# A nanobody against the acetyltransferase At1g77540

Target, the plant acetyltransferase At1g77540: MTNTAATTEAKMATEPPKIVWNEGKRRFETEDHEAFIEYKMRNNGKVMDLVHTYVPSFKRGLGLASHLCVAAFEHASSHSISIIPSCSYVSDTFLPRNPSWKPLIHSEVFKSSI

Starting nanobody: QVQLVESGGGLVQAGGSLRLSCAASGFTLKFYYTGWYRQAPGKEREFVAAIDPADGSTYYADSVKGRFTISRDNAKNTVYLQMNSLKPEDTAVYYCAVGTADDPGSIFLYYYWGQGTQVTVSS

Here is the predicted structure of the unmutated complex.
Amino acid sequence: MTNTAATTEAKMATEPPKIVWNEGKRRFETEDHEAFIEYKMRNNGKVMDLVHTYVPSFKRGLGLASHLCVAAFEHASSHSISIIPSCSYVSDTFLPRNPSWKPLIHSEVFKSSI
Amino acid sequence: QVQLVESGGGLVQAGGSLRLSCAASGFTLKFYYTGWYRQAPGKEREFVAAIDPADGSTYYADSVKGRFTISRDNAKNTVYLQMNSLKPEDTAVYYCAVGTADDPGSIFLYYYWGQGTQVTVSS
Repeated sequence: MTNTAATTEAKMATEPPKIVWNEGKRRFETEDHEAFIEYKMRNNGKVMDLVHTYVPSFKRGLGLASHLCVAAFEHASSHSISIIPSCSYVSDTFLPRNPSWKPLIHSEVFKSSI
Repeated sequence: QVQLVESGGGLVQAGGSLRLSCAASGFTLKFYYTGWYRQAPGKEREFVAAIDPADGSTYYADSVKGRFTISRDNAKNTVYLQMNSLKPEDTAVYYCAVGTADDPGSIFLYYYWGQGTQVTVSS
């Protein structure tokens, strides 16, 4: 990574957003249900495939997409679940900017299709 | 139980030094951007310093560059702030925080916060 973050202002909300696990809808979401990251479980629950991240436009710029990813990755880590980053936000934005989470990524070989 | 606990604050004369510590329990700091914010009475919290979990790059507010140094000890699950050449305007409650990089060039430090430690710099 270039030293772009050295010129960057860190941002803080006065109250951290709370992310809750909605197992019935297979997602992690804000309490108001307006932003979420959806998953599919694979390999008898040992692999979490992150398939869709949604943050409505009026909630963007607040770090919610990355916070949703962290909630999913922390859940996976604490339950010995590995991650497939099928969602383009996770693969193309979150992981390149937060590479410390890459060790939780599942090897691509466990299956070839959905 | 997830916690961040700050320590090392106190009263110090202008020009002096303090070292703040922030110990994490219940989660692993090595995954997170970790940093410090401060809040003086009647003011909003402001960013002080952060450290990148992957490569150890550090970031500072202009008001503290050259005087403060952030560091991390992953084995102790702890982040530090060394504060030198302290000024009365550094008087504030200092908070440790964790977060991620999300927007281009933006770091959000707010997922977990400590209770804060008071730093008071007398003239």

The site spans a target helix carrying S66, H67, V70 and E74, the loop just before it, and a stretch from R97 to W101. Numbering is sequential along each chain, with no antibody scheme applied. All structures and verdicts on binding here are predicted, not measured.

Each mutant is built from and compared with the incumbent, the best design so far. Swapped residues are always the nanobody's.

## CDR2 and CDR3

Problem 1. Y59 in CDR2 grazes target N3, and G105 in CDR3 has no steady contact. What do Y59→M and G105→A do?

Solution. The mutant is far inferior by the score and has no reliable pose. Such sparse contacts do not explain this, though the loop may need glycine's flexibility.

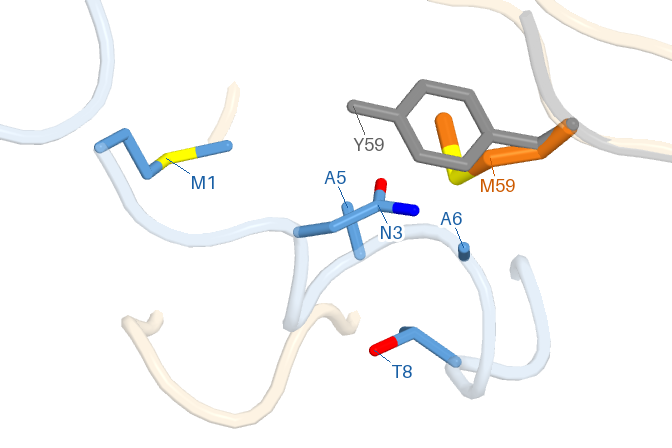
Y59→M near target N3 and A5, with the old side chain gray, the new one orange and target residues blue. The close-ups each come from a single predicted structure, whose polar contacts are dashed; only those that persist from model to model count as bonds in the text.

Problem 2. In CDR3, T100 hydrogen-bonds to target S66 and rests on N98, D103 forms a salt bridge with target K11, and Y111 hydrogen-bonds to target S66 and the H67 backbone. How do T100→F, D103→E and Y111→R fare?

Solution. By the score this mutant is superior, and it becomes the incumbent. F100 lies across target S66, H67 and V70, while R111 meets V70 and forms a salt bridge with E74. E103 only brushes target R97, and D102 loses its hydrogen bond to target Y89. Broader packing and the new charge pair probably outweigh the losses, though no swap is isolated.

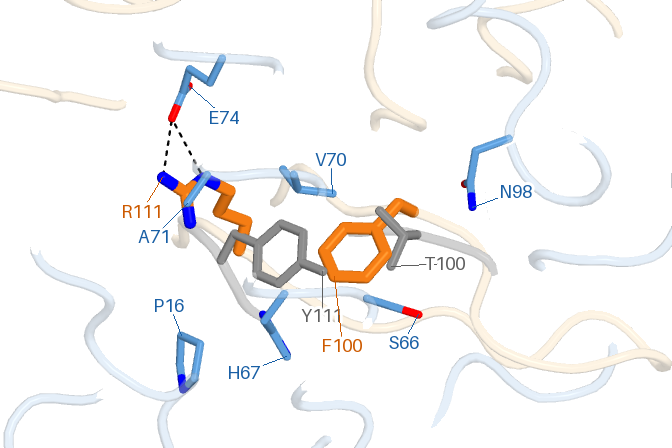
T100→F and Y111→R beside target S66, H67, V70 and E74.

Problem 3. A54 skims target P99 and S100, D102 hydrogen-bonds to target S66 and through its backbone to R97, and L109 leans on target G63 and H67. What follows from A54→I, D102→P and L109→A?

Solution. The score rates this far inferior, and no dependable pose emerges. Proline lacks both aspartate's carboxylate and a backbone NH, and alanine has less reach than leucine, so either could be responsible.

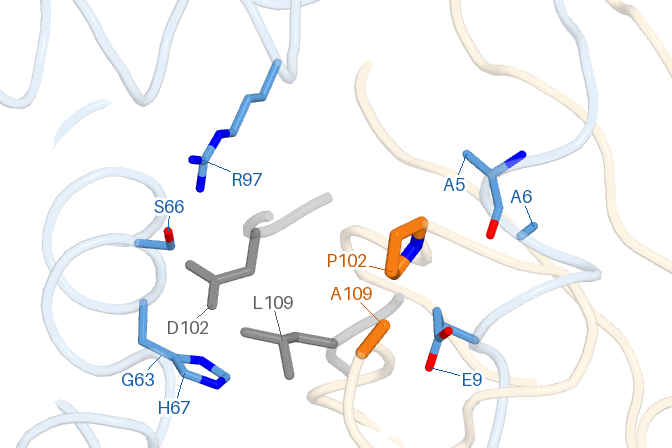
D102→P and L109→A near target G63, S66, H67 and R97.

Problem 4. Y32 in CDR1 sits against target V70 and W101 and hydrogen-bonds to E74. With A54 and D102 placed as before, what about Y32→F, A54→Q and D102→P?

Solution. This mutant is also far inferior by the score, its placement uncertain. The shared proline is a suspect, but phenylalanine also lacks the hydroxyl that suits target E74.

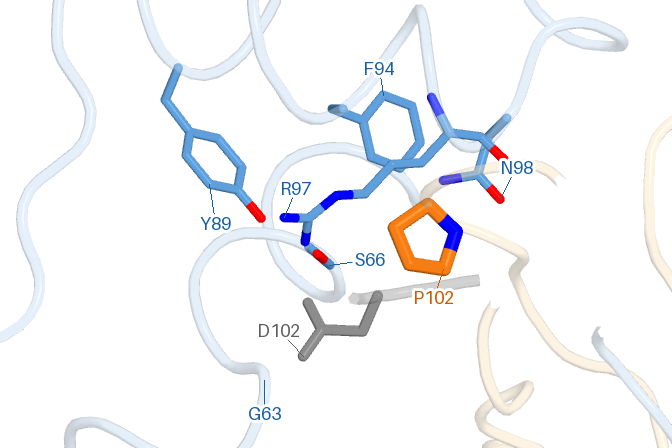
D102→P among target S66, Y89 and R97.

Problem 5. E103 brushes target R97, while R111 touches target V70 and pairs with E74. How do E103→Y and R111→P compare?

Solution. They leave the design far inferior by the score, without a trustworthy pose. Proline cannot form the salt bridge and may distort the loop, although the tyrosine could contribute.

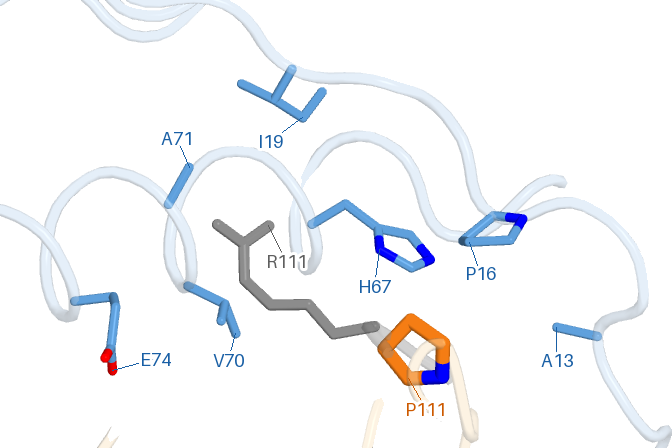
R111→P near target H67, V70 and E74.

## CDR1 and the rim of the interface

Problem 6. F31 rests on target W101, with a backbone hydrogen bond to S100. Y32 bridges target V70, E74 and W101, and Y33 has no steady partner. What happens with F31→R, Y32→W and Y33→N?

Solution. The result is far inferior by the score, and the pose is unresolved. The patch around target W101 may fit the original rings better than a charged chain and a bulkier indole.

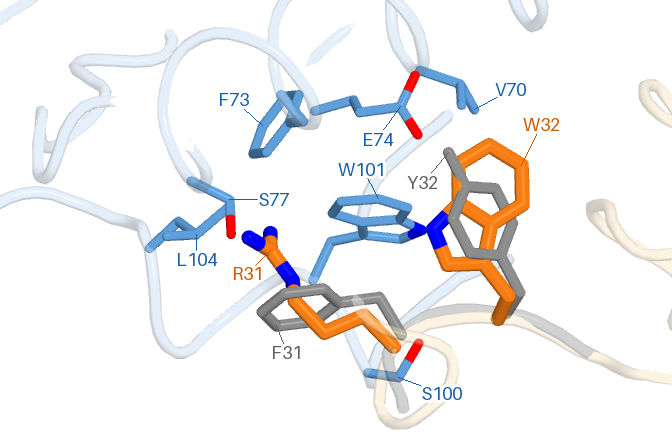
F31→R and Y32→W near target V70, E74 and W101.

Problem 7. Y59 grazes target T2, and Y110 in CDR3 lies against target M12. Where do Y59→R and Y110→H lead?

Solution. The pair is superior by the score and is carried forward. R59 has no steady contact, and H110 only skims target K11, P16 and H67, so the contacts leave the gain unexplained.

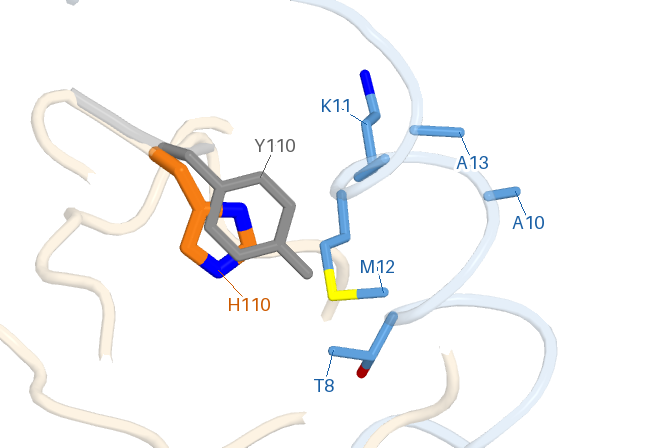
Y110→H beside target K11 and M12.

Problem 8. P53 in CDR2 presses on target S100, and E103 still brushes target R97. What is the effect of P53→L and E103→Y?

Solution. By the score the mutant is far inferior, with no convincing pose. Leucine may disturb the CDR2 turn. Alternatively, a negative charge may help near target R97, which would fit both mutants carrying Y103.

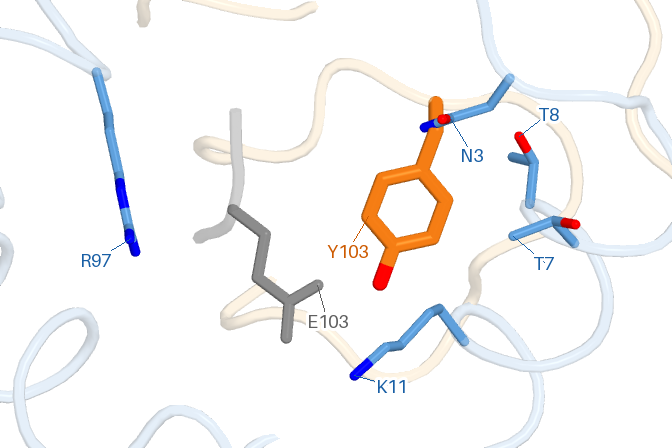
E103→Y near target K11 and R97.

## The helix face and its flanks

Problem 9. F100 covers target S66, H67 and V70, while I107 in CDR3 grazes target T7 and K11. How do F100→L and I107→S perform?

Solution. The mutant proves far inferior by the score and cannot be placed reliably. Leucine is hydrophobic too, but may not replace a flat ring on this helix.

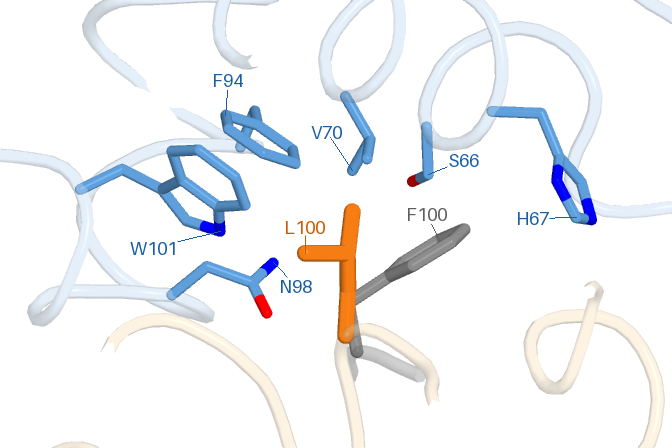
F100→L beside target S66, H67 and V70.

Problem 10. Y32 and Y112 both hydrogen-bond to target E74, and F100 covers the helix nearby. What comes of Y32→F, F100→I and Y112→L?

Solution. The score marks this far inferior, and no firm pose is found. Removing the hydroxyls plausibly strips target E74 of hydrogen-bond donors, but the simultaneous loss of F100 clouds the cause.

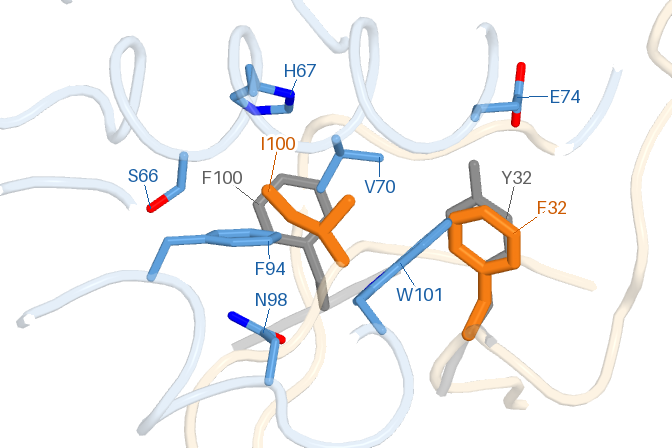
Y32→F and F100→I near target V70, E74 and W101.

Problem 11. F31 now nestles against target S77, W101 and L104, P104 rests on target R97, and L109 meets target K11, G63 and H67. What about F31→G, P104→N and L109→Y?

Solution. This combination is far inferior by the score and yields no credible pose. Glycine removes a ring, asparagine loosens the loop and tyrosine may crowd the target. Any of these could matter.

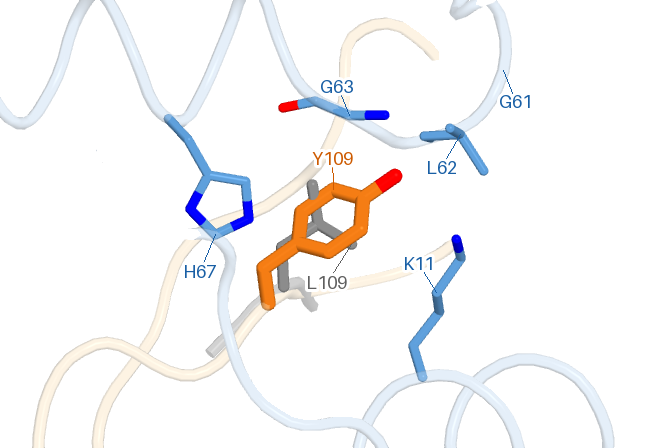
L109→Y near target K11, G63 and H67.

Problem 12. I107 grazes target T7 and K11, and L109 sits against target G63 and H67. How do I107→L and L109→F fare?

Solution. They are far inferior by the score, and the nanobody shifts. L107 meets target E9, while F109 only skims E9 and M12. R59 gains a salt bridge to target E9, but R111 leaves target A71 and W113 leaves target P16. Position 109 may need leucine's size, since smaller and larger replacements alike appear only in inferior mutants.

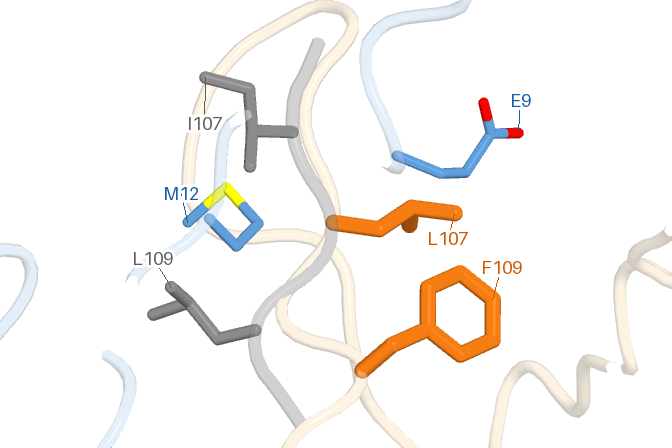
I107→L and L109→F near target E9 and M12.

Problem 13. F100 spans target S66, H67 and V70, and I107 lies lightly on target T7 and K11. What do F100→I and I107→S do?

Solution. By the score, the mutant is far inferior. I100 keeps target S66 and V70 but misses H67, and S107 grazes target T7 and E9. F27, R111 and W113 also lose packing, against target E74, A71 and P16 respectively. This suggests the ring helps seat the nanobody, though S107 may share the blame.

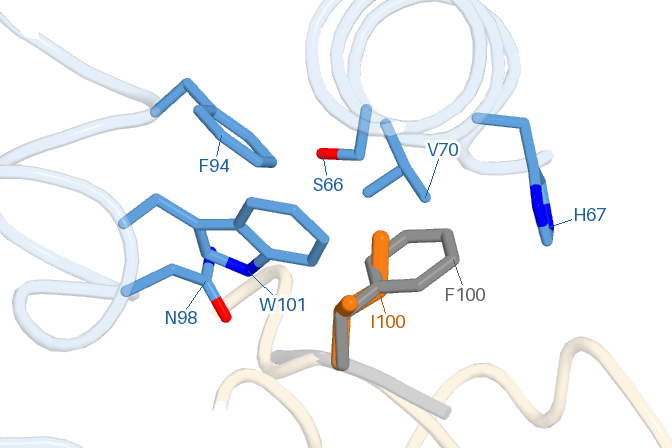
F100→I beside target S66, H67 and V70.

## The middle of CDR3

Problem 14. S106 has no steady contact, and I107 only grazes the target's N-terminal stretch. What follows from S106→G and I107→R?

Solution. This mutant is superior by the score and takes over as the incumbent. R107 hydrogen-bonds to the backbone of target G61, while G106 makes no steady contact. Arginine's long donor side chain probably reaches where isoleucine, leucine and serine cannot, and glycine may ease the turn.

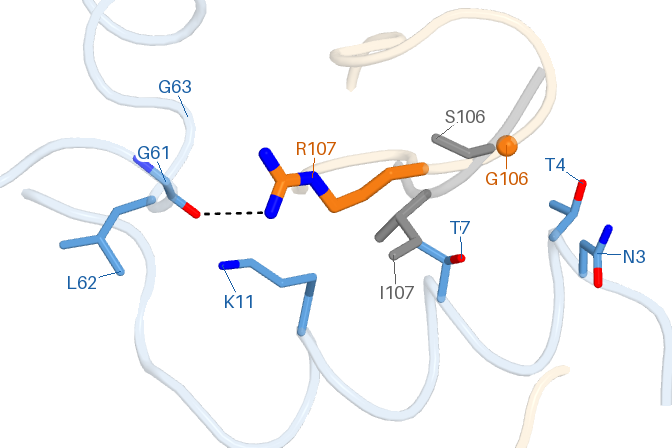
S106→G and I107→R near target K11, G61 and L62.

Problem 15. T28 in CDR1 skims target S77, and P104 rests on target R97. How do T28→L and P104→K compare?

Solution. The score finds them far inferior. Neither new residue holds a contact, and the pose shifts, separating Y32 from target V70, D102 from target S66 and R107 from target G61. Proline may brace CDR3, and lysine could be repelled by target R97.

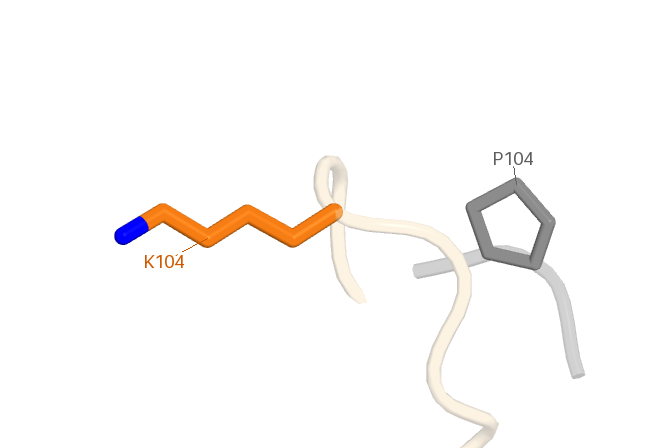
P104→K, with no target residue close enough to be drawn.

Problem 16. F100 lies on target S66, H67 and V70, and G106 has no steady partner. What is the effect of F100→L and G106→R?

Solution. The mutant is far inferior by the score, with no settled pose. Every mutant that gives up F100 fares badly, which points to the ring, though arginine may also hinder the turn.

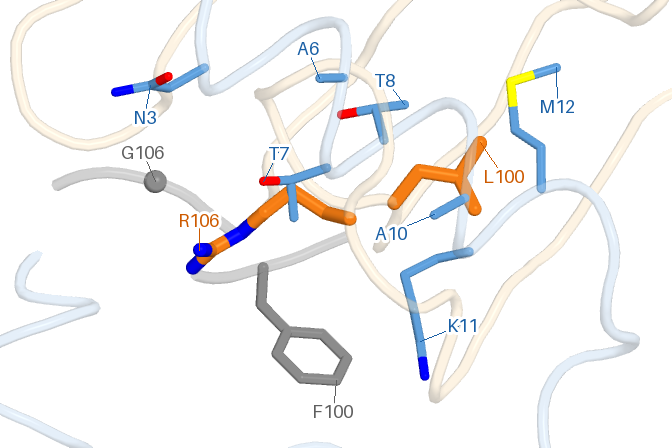
F100→L and G106→R, with target residues including T7, K11 and M12.

## What the target wants

The best design comes from mutant 14 and carries Y59→R, T100→F, D103→E, S106→G, I107→R, Y110→H and Y111→R. It is far superior to the start by the score, and its interface is predicted with confidence.

Final nanobody: QVQLVESGGGLVQAGGSLRLSCAASGFTLKFYYTGWYRQAPGKEREFVAAIDPADGSTRYADSVKGRFTISRDNAKNTVYLQMNSLKPEDTAVYYCAVGFADEPGGRFLHRYWGQGTQVTVSS

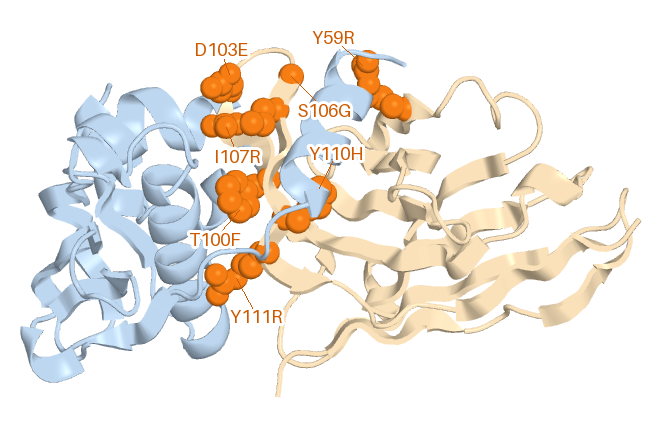
The whole final complex, with the target pale blue, the nanobody pale orange and side chains that differ from the start as orange spheres.

The predictions favor aromatic rings at the core: F100 across target S66, H67 and V70, with F31 and Y32 against target W101. Around target E74 they favor a positive charge from R111 and hydrogen-bond donors from Y32 and Y112.

They also favor D102 bonding to target S66 and R97, A101 bonding through its backbone to target N98, and R107 reaching the target's G61 backbone. Compact nonpolar residues complete the modelled fit, with L109 on target G63 and H67, P53 on target S100 and P104 on target R97.

The predictions disfavor leucine or isoleucine at nanobody position 100, proline at 102 or 111, tyrosine at 103, resizing L109, and replacing F31, Y32, P53 or P104. Because every mutant combines swaps, each of these preferences remains an inference.